Q: The target is the DUF3006 domain-containing protein from Eubacteriales, and the binder is an antibody Fv.

Target sequence: MIVVVDRFEGKFAVIEFPDRTTKDVPLDNLPSSLKPGDCLLFDDGKYSVAPEETEKRKAIIRDMMKSMWSDK

Starting binder, each chain numbered sequentially from 1: VH: QVKLVQSGAEVKKPGASVKVSCKASGYTKDIEISAWVRQAPGQGLEWIGEILVDEGKTNYAQKFQGRATMTADTSTSTVYMELSSLRSEDTAVYYCARLFLGFPIEEVWGQGTTVTVSS VL: DIQMTQSPSSLSASVGDRVTITCQASQDIGLALNWYQQKPGKAPKLLIYYADILQSGVPSRFSGSGSGTDYTFTISSLQPEDIATYYCQQYDSSPHTFGGGTKVEIK

This is the structural model for those sequences.
């Protein structure tokens, strides 16, 4: 299952699930060096980095916002 | 779950203006792009433009540049599209579509607003 | 403006048939392509974005593929509730143009 880092609050990251629910996950249970918008693989109760999914999500959002940055 | 409700049907004469509203309920904090699309009777879909809701930045199809004006009122979660100098070929159903750049990425459409332009 | 040439304009098929609809863009759109379903009297519904990603809640019989200028939308096994008009839309550049639509009917 792919999940997304929404934000950080103290010693926790707020993780968003595909059903749009969130869970506060202790940073000790997460990979290091996460940023908001990073994707994680959640499997068997464990979180690991998903760099291909992160780059794909960034590309999709960039393309959807592209026209807002272009001069006319 | 976000729902979009548009203002009611309008009947206008050529040369008038129309302003259609699109109110969202079930708010999210995601970055939002609201687009407007119209459909003339028996025809396909035509993109009019879009607004980046939080910043108010707009982008119009050249065909509508100078006639279409999109605005947003974030305090009421409402976006507006005003079309001026109406002609009979502007007769269409006008849809708002709201793109949420969250997780998952999601697009929600209003029910449509019928605008009829007749002499 | 990017022109989107959608084919066919209409088709008639039996329940259970594989249905294929194509869109050709006048220039490379880099996977920035949506597929919509519209039933009579209703707003369009996003089925697929970024050429091949299904919107949440969309049945797995719908799929998209393609790259560059050539994109394909497939219904693997047509169901009675799939009677609709289907549209592609590019969002690579403004204006975000739609294809002409494909009306799908049951034989």
């Amino acid at each position: 299952m792919i999940v997304v880092v929404d934000r950080f609050e103290g010693k926790f990251a707020v993780i968003e699930f595909p059903d749009r629910t969130t869970k506060d996950v202790p940073l000790d249970n997460l990979p290091s060096s996460l940023k908001p918008g990073d994707c994680l693989l959640f499997d068997d109760g464990k979180y690991s980095v998903a760099p291909e999914e992160t780059e794909k999500r960034k590309a999709i959002i960039r393309d959807m916002m592209k026209s807002m940055w272009s001069d006319k | 779950q976000v729902k979009l409700v548009q203002s009611g049907a309008e009947v206008k004469k050529p040369g008038a203006s129309v302003k259609v509203s699109c109110k969202a309920s079930g708010y999210t904090k995601d970055i939002e792009i609201s687009a407007w699309v119209r459909q003339a009777p028996g025809q396909g879909l035509e993109w009019i433009g879009e607004i980046l809701v939080d910043e108010g930045k707009t982008n119009y199809a050249q065909k509508f540049q100078g006639r279409a004006t999109m605005t947003a009122d974030t305090s009421t979660s409402t976006v507006y599209m005003e079309l001026s100098s109406l002609r009979s070929e502007d007769t269409a159903v006008y849809y708002c579509a709201r793109l949420f750049l969250g997780f998952p990425i999601e697009e929600v459409w209003g029910q449509g607003t019928t605008v009829t332009v007749s002499s | 403006d990017i022109q989107m040439t959608q084919s066919p304009s209409s088709l008639s098929a039996s329940v259970g048939d594989r249905v294929t609809i194509t869109c050709q863009a006048s220039q490379d759109i880099g996977l920035a392509l949506n597929w919509y379903q519209q039933k009579p009297g209703k707003a369009p519904k996003l089925l697929i974005y970024y050429a091949d990603i299904l919107q949440s809640g969309v049945p797995s019989r719908f799929s998209g593929s393609g790259s560059g200028t050539d994109y394909t939308f497939t219904i693997s096994s047509l169901q009675p509730e799939d009677i609709a008009t289907y549209y592609c839309q590019q969002y690579d550049s403004s204006p975000h143009t739609f294809g002409g639509g494909t009306k799908v009917e049951i034989k």

Nothing here has been measured in a laboratory; the structures are computed, and each effect is called from how favourably a structure prediction model rates the interface. What happens to affinity for the target when heavy-chain Phe103Tyr is introduced into the starting design, the first reference?

A: Affinity is predicted to fall, so the reference keeps Phe103. This residue is in CDR-H3, where its ring rests against the target's Ile2, Val3, Val4, Glu16, Phe17 and Pro18. In the mutant, the model no longer places residue 103 with confidence. Tyrosine keeps the ring but adds a polar hydroxyl, which probably suits these mostly nonpolar surroundings less well.

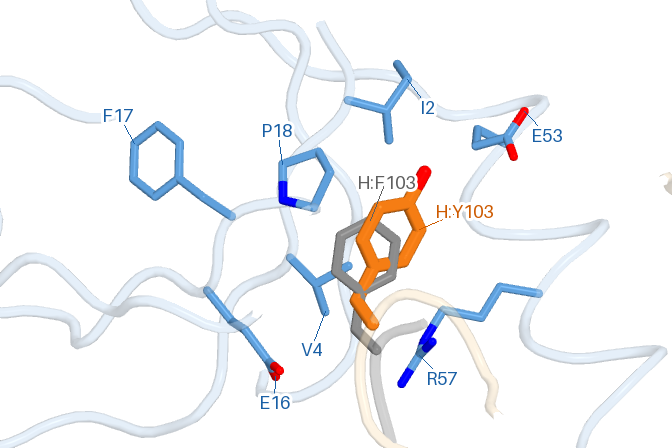
Heavy-chain Phe103Tyr, with the old side chain in gray, the new one in orange and target residues including Ile2, Val4, Glu16, Phe17 and Pro18 in blue. Dashes in these pictures mark polar contacts in a single prediction; a bond that most other predictions lack is treated as absent in the text.

Q: How is the thermodynamic favourability of binding affected by heavy-chain Asp30Glu + Leu52Gln + Leu99Phe + Gly102Val?

A: It is predicted to go down by a large margin, and none of the four is kept. In the reference, Asp30 in CDR-H1 forms a salt bridge with the target's Arg20, Leu52 in CDR-H2 lies against Met65 and Met68, Leu99 in CDR-H3 touches Met64, and the backbone of Gly102 hydrogen-bonds to Arg57. None of the replacements settles into a reliable position. Trading greasy Leu52 for a polar amide beside two methionines may contribute, but with four mutations at once the blame can't be assigned.

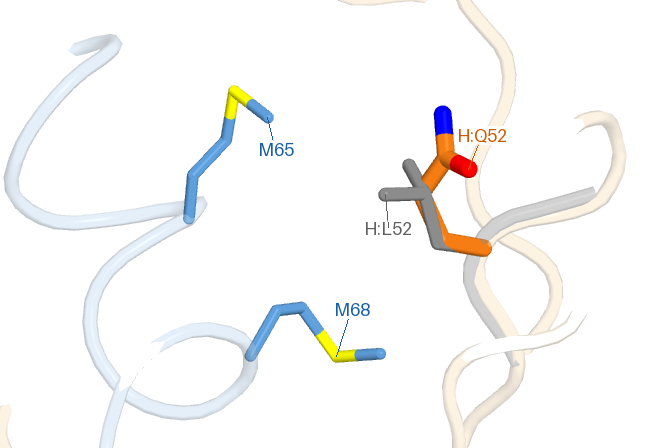
Heavy-chain Leu52Gln laid onto the earlier design's pose, with the target's Met65 and Met68.

Q: How would you characterise the impact of heavy-chain Leu99Val on the bound state?

A: The bound state is predicted to be essentially unaltered, and the reference stays as it was, with Leu99. Leucine at this CDR-H3 position packs against the target's Met64, while the shorter valine makes only marginal contact with it. Heavy-chain Ile33 gains contact with Met64 as heavy-chain Leu101 loses it. Valine is still nonpolar, which may be why the change costs so little.

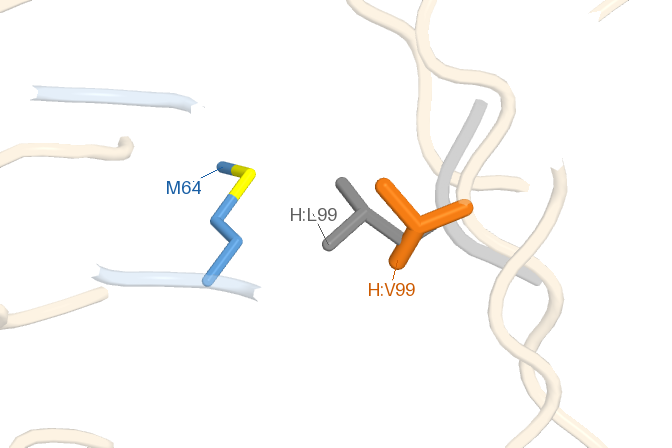
Heavy-chain Leu99Val beside the target's Met64.

Q: Does the heavy-chain Ile105Asp mutant bind the target more tightly than the reference does?

A: No, it is predicted to bind much less tightly, and Ile105 stays. This CDR-H3 isoleucine packs against the target's Met64. Aspartate has no dependable placement in the model. The likely problem is a negative charge put where a nonpolar side chain had been meeting a methionine.

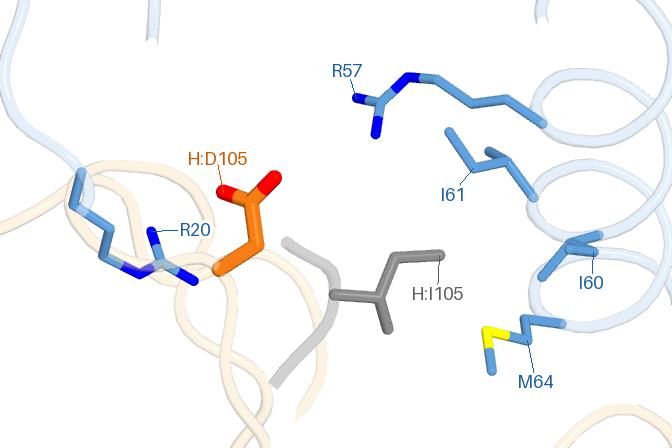
Heavy-chain Ile105Asp laid onto the earlier design's pose, with the target's Arg20, Arg57, Ile60, Ile61 and Met64.

Q: True or false: compared with the reference, heavy-chain Asp30Glu + Phe100Val with light-chain Tyr91Lys + Asp92Val changes binding to the target very little.

A: False; binding is predicted to deteriorate, and the reference is unchanged. Before the change, heavy-chain Asp30 pairs with the target's Arg20, and heavy-chain Phe100 has no lasting contact. In CDR-L3, light-chain Tyr91 packs on Asp63 and Met64, while Asp92 forms a salt bridge with Lys66. All four new side chains are modelled without confidence. Valine at light-chain 92 has no charge to offer Lys66, a plausible part of the loss, though the mutations were not separated.

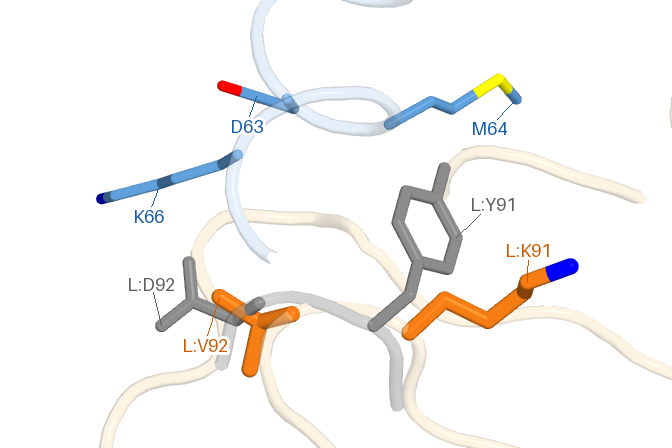
Light-chain Tyr91Lys and Asp92Val, with the target's Asp63, Met64 and Lys66.

Q: What happens to affinity for the target when heavy-chain Leu101Lys is introduced?

A: Affinity is predicted to fall, and Leu101 is retained. Leucine here, in CDR-H3, packs against Met64 and Met65 on the target's helix. The model cannot settle on a position for the lysine. A positive charge is probably a poor substitute for a greasy side chain between two methionines.

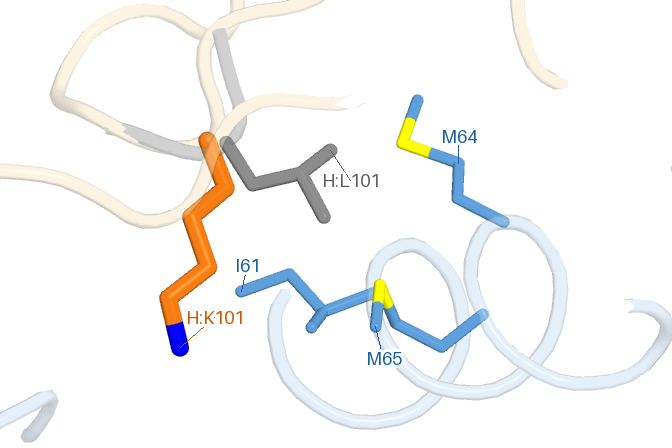
Heavy-chain Leu101Lys, with the target's Ile61, Met64 and Met65.

Q: How is the thermodynamic favourability of binding affected by heavy-chain Gly102Gln + Pro104Leu with light-chain Tyr50Asn + His96Ser?

A: It is predicted to go down sharply, so all four are dropped. In the reference, the backbones of heavy-chain Gly102 and Pro104 hydrogen-bond to the target's Arg57 and Arg20 respectively, and Pro104 also packs on Pro18 and Arg20. Light-chain Tyr50 lies on Lys56 and Ile60, and light-chain His96 hydrogen-bonds to Ser67. The mutant's side chains have no trustworthy placement. Glutamine's bulk in place of glycine may disturb the close approach at 102, but no single mutation can be held responsible.

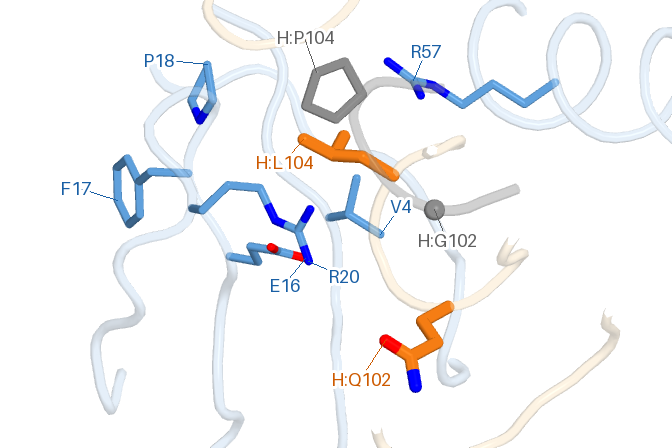
Heavy-chain Pro104Leu and Gly102Gln, with the target's Val4, Glu16, Phe17, Pro18, Arg20 and Arg57.

Q: How would you characterise the impact of heavy-chain Glu50Gln on the bound state?

A: The bound state is predicted to be stabilised, and Glu50Gln is carried forward into a new reference. Residue 50, in CDR-H2, packs on the target's Met68 both before and after. What disappears is a negative charge beside a nonpolar side chain, which may be the source of the gain. Elsewhere, the side chain of heavy-chain Asn59 gains a hydrogen bond to the backbone of Ser67, and light-chain Ile53 gains contact with Ile60.

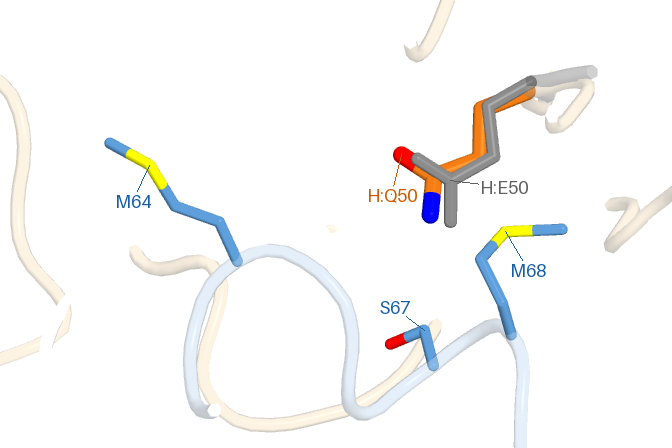
Heavy-chain Glu50Gln, with the target's Met64, Ser67 and Met68.

Q: Does the light-chain Ile53Thr mutant bind the target more tightly than the reference, which now carries Gln50?

A: Yes, more tightly, according to the prediction, and Ile53Thr joins the reference. Isoleucine at this CDR-L2 position packs on the target's Lys56 and Ile60. Threonine gives up that packing and hydrogen-bonds to Lys56 instead. A polar side chain is probably the better match for a charged lysine.

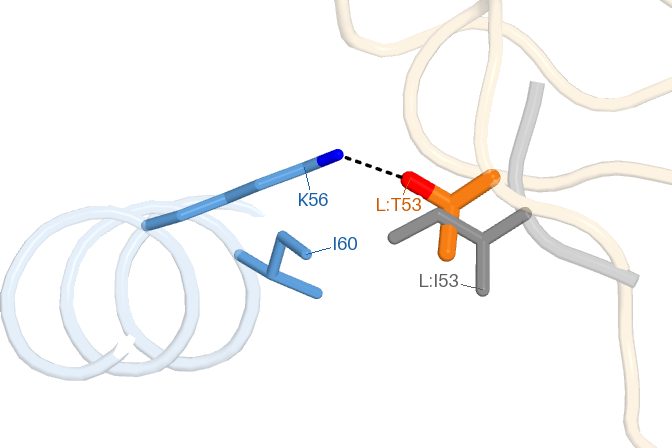
Light-chain Ile53Thr, with the target's Lys56 and Ile60.

Q: True or false: compared with the reference, heavy-chain Ser34Ala + Phe100Asn with light-chain Ala32Asn + Tyr50Asn changes binding to the target very little.

A: False; binding is predicted to improve, and all four mutations enter the reference. Heavy-chain residue 34 has no steady contact before or after. Heavy-chain Asn100 makes only a marginal approach to the target's Arg20, where Phe100 had no steady contact. Light-chain Asn32 newly packs on Asp63, and light-chain Asn50 keeps Ile60 but gives up Lys56.

Around them, heavy-chain Lys57 gains packing on Met68 and a side-chain hydrogen bond to its backbone, and the backbone of heavy-chain Leu101 gains one to Arg57. Against that, the salt bridges from heavy-chain Asp30 to Arg20 and from light-chain Asp52 to Lys56 disappear, as does light-chain Tyr91's contact with Asp63. Polar Asn32 may suit charged Asp63 better than alanine did, but the gain belongs to the group. Tyr50Asn also appeared in a mutant that fared badly, so its own effect is unknown.

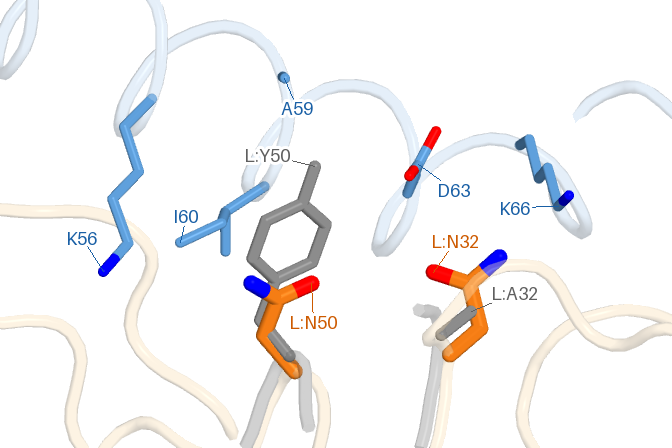
Light-chain Tyr50Asn and Ala32Asn, with the target's Lys56, Ala59, Ile60, Asp63 and Lys66.

Q: What happens to affinity for the target when heavy-chain Phe103Gly is introduced with light-chain Gly30Val + Tyr91Phe + Asp92Pro?

A: Affinity is predicted to fall steeply, and the reference stands. Its heavy-chain Phe103 now touches the target's Arg57 as well as Ile2, Val3, Val4, Glu16, Phe17 and Pro18. Light-chain Gly30 only grazes Asp63, Tyr91 packs on Met64, and Asp92 pairs with Lys66. The model is unsure where any of the four replacements sits. Glycine has no side chain to stand in for the phenylalanine ring, a likely contributor, although the other three mutations may share the blame.

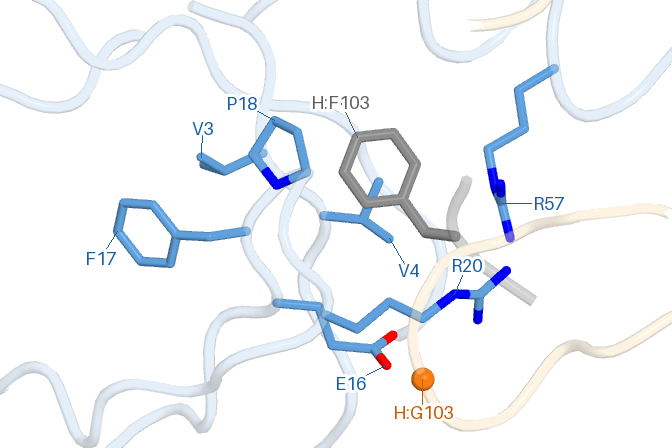
Heavy-chain Phe103Gly laid onto the earlier design's pose, with the target's Val3, Val4, Glu16, Phe17, Pro18, Arg20 and Arg57.

Q: How is the thermodynamic favourability of binding affected by heavy-chain Phe103Pro on its own?

A: It is predicted to go down by a wide margin, and Phe103 is kept. Here the new residue is placed clearly: proline still packs on the target's Val4, Glu16 and Arg57, but loses Ile2, Val3, Phe17 and Pro18. The backbone hydrogen bond from heavy-chain Gly102 to Arg57 and the packing of heavy-chain Pro104 on Pro18 go too. Light-chain Ser56 gains a side-chain hydrogen bond to the backbone of Pro18, evidently not enough to compensate. Proline is smaller and not aromatic, so it probably cannot cover the same surface.

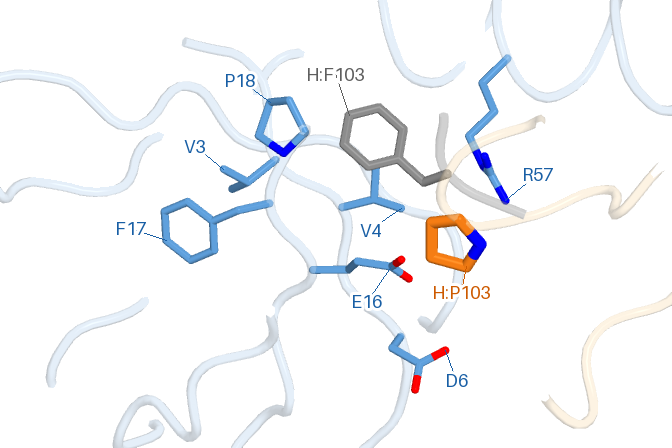
Heavy-chain Phe103Pro, with the target's Val3, Val4, Asp6, Glu16, Phe17, Pro18 and Arg57.

Q: How would you characterise the impact of heavy-chain Asn59Asp + Asn100Gln + Leu101Pro with light-chain Tyr91Lys on the bound state?

A: The bound state is predicted to be strongly destabilised, and nothing is carried forward. In the reference, the side chain of heavy-chain Asn59 hydrogen-bonds to the target's Asp71 and to the backbone of Ser67. Heavy-chain Asn100 is only marginally near Arg20, heavy-chain Leu101 packs on Met64 and Met65 while its backbone bonds to Arg57, and light-chain Tyr91 packs on Met64. No replacement has a well-defined position. Aspartate at 59 would put a negative charge near the negative Asp71, one possible cause among four mutations.

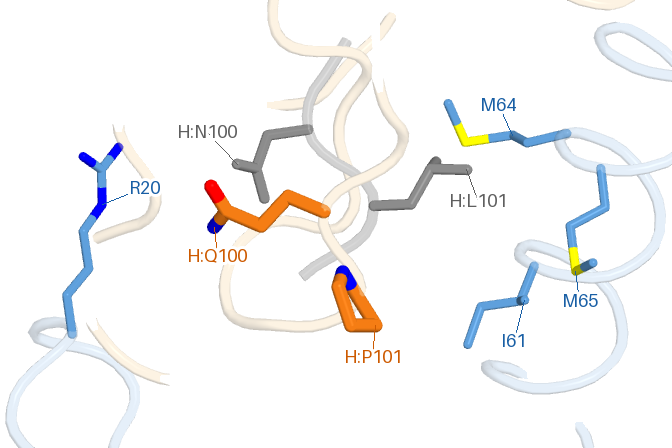
Heavy-chain Leu101Pro and Asn100Gln, with the target's Arg20, Ile61, Met64 and Met65.

Q: Does the mutant with heavy-chain Phe103Asp + Glu106Trp and light-chain Tyr49Ile + Ser94Glu bind the target more tightly than the reference does?

A: No, it is predicted to bind far less tightly, and the reference is unchanged. Besides the broad contact made by heavy-chain Phe103, the reference has a salt bridge from heavy-chain Glu106 to the target's Arg20. Light-chain Tyr49 packs on Ile60 and Met64, and light-chain Ser94 just reaches Ser67 and Lys72. The new residues are all poorly defined in the model. Aspartate at 103 would bring a negative charge towards Glu16 and a largely nonpolar patch, a probable but unisolated cause.

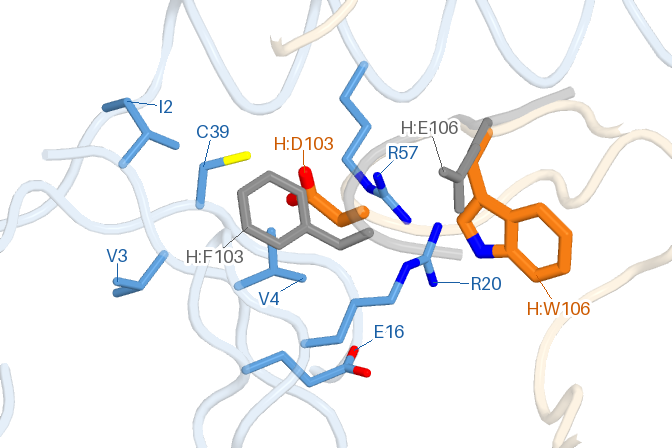
Heavy-chain Phe103Asp and Glu106Trp laid onto the earlier design's pose, with target residues including Ile2, Val4, Glu16, Arg20 and Arg57.

Q: True or false: compared with the reference, heavy-chain Phe103Leu with light-chain Tyr49Ile + Ser93Met + Asp92Trp changes binding to the target very little.

A: False; binding is predicted to deteriorate greatly, and all four are left out. Heavy-chain Leu103 abandons all of phenylalanine's contacts and packs on the target's Gly37 and Ile61 instead. Light-chain Ile49 still packs on Ile60 and Met64, as Tyr49 did. Light-chain Trp92 loses the salt bridge to Lys66, and Met93 has no steady contact where Ser93 had a slight one with Ser67.

Heavy-chain Pro104 gains Glu16, and heavy-chain Ile105 gains Ile60 and Ile61. However, heavy-chain Leu99 loses Met64, and the backbone bonds from heavy-chain Leu101 and Gly102 to Arg57 vanish. Leucine is greasy but lacks the aromatic ring, which may be why it does not hold phenylalanine's place, though the other mutations could also matter.

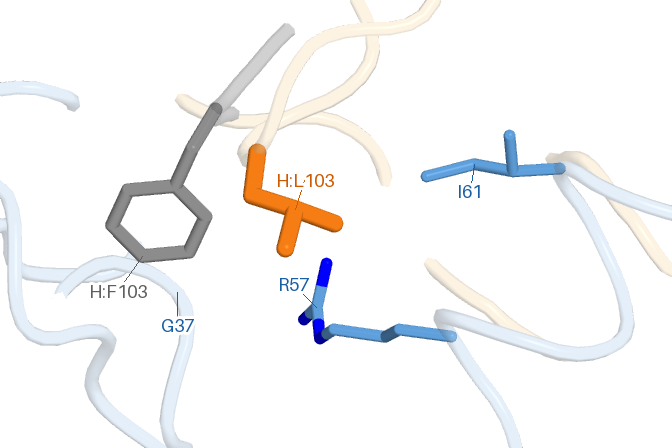
Heavy-chain Phe103Leu, with the old binder laid onto the new pose and the target's Gly37, Arg57 and Ile61 shown.

Q: What happens to affinity for the target when heavy-chain Thr58Val + Glu106Leu and light-chain Asn32His + His96Tyr are introduced?

A: Affinity is predicted to fall heavily, so the reference is retained. In it, heavy-chain Thr58 lightly touches the target's Met68, heavy-chain Glu106 pairs with Arg20, light-chain Asn32 packs on Asp63, and light-chain His96 hydrogen-bonds to Ser67. Once again, the replacements cannot be positioned reliably. Leucine at heavy-chain 106 has no charge with which to answer Arg20, a reasonable suspect, but the four were not tested apart.

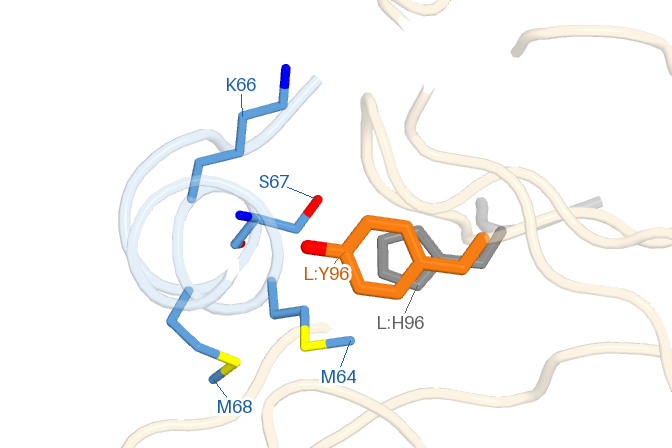
Light-chain His96Tyr laid onto the earlier design's pose, with the target's Met64, Lys66, Ser67 and Met68.

Q: Which design stands at the end, and how does it compare with the start?

A: The best design carries heavy-chain Ser34Ala + Glu50Gln + Phe100Asn and light-chain Ala32Asn + Tyr50Asn + Ile53Thr. It is predicted to bind far better than the starting design, with a confidently modelled interface.

Final binder: VH: QVKLVQSGAEVKKPGASVKVSCKASGYTKDIEIAAWVRQAPGQGLEWIGQILVDEGKTNYAQKFQGRATMTADTSTSTVYMELSSLRSEDTAVYYCARLNLGFPIEEVWGQGTTVTVSS VL: DIQMTQSPSSLSASVGDRVTITCQASQDIGLNLNWYQQKPGKAPKLLIYNADTLQSGVPSRFSGSGSGTDYTFTISSLQPEDIATYYCQQYDSSPHTFGGGTKVEIK

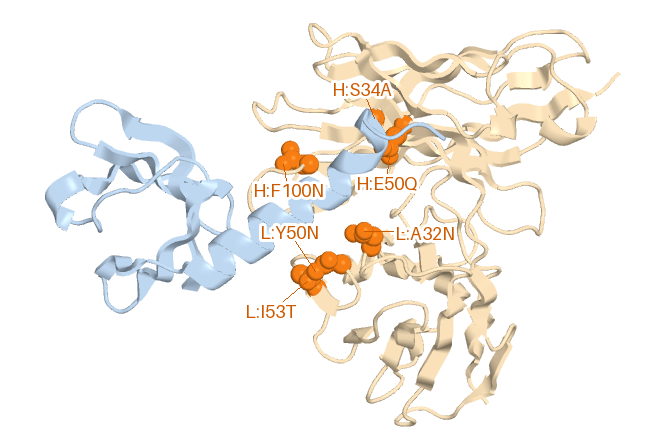
The whole final complex, with the target in pale blue, the binder in pale orange and the side chains that differ from the start as orange spheres.

Q: What does this target want from a binder?

A: Above all, the predictions favor phenylalanine at heavy-chain 103, set against the target's Ile2, Val3, Val4, Phe17 and Pro18. Tyrosine and proline each cost binding on their own, and glycine, aspartate and leucine did so in company.

The target's helix, with Met64, Met65 and Met68, calls for nonpolar side chains at heavy-chain 99, 101 and 105. Valine is tolerated at 99, but a charge at 101 or 105 is best avoided. At heavy-chain 50, beside Met68, neutral glutamine is favored over glutamate.

Around this greasy core, polar and charged partners appear useful. Threonine is favored over isoleucine at light-chain 53. Heavy-chain Glu106 facing Arg20, light-chain Asp92 facing Lys66, and heavy-chain Asn59 near Ser67 and Asp71 all look worth keeping, as do heavy-chain Gly102 and Pro104 near the target's arginines. The support for these is weaker, because they were replaced only alongside other mutations. The same doubt covers the asparagines at light-chain 32 and 50, which came in as part of a successful group.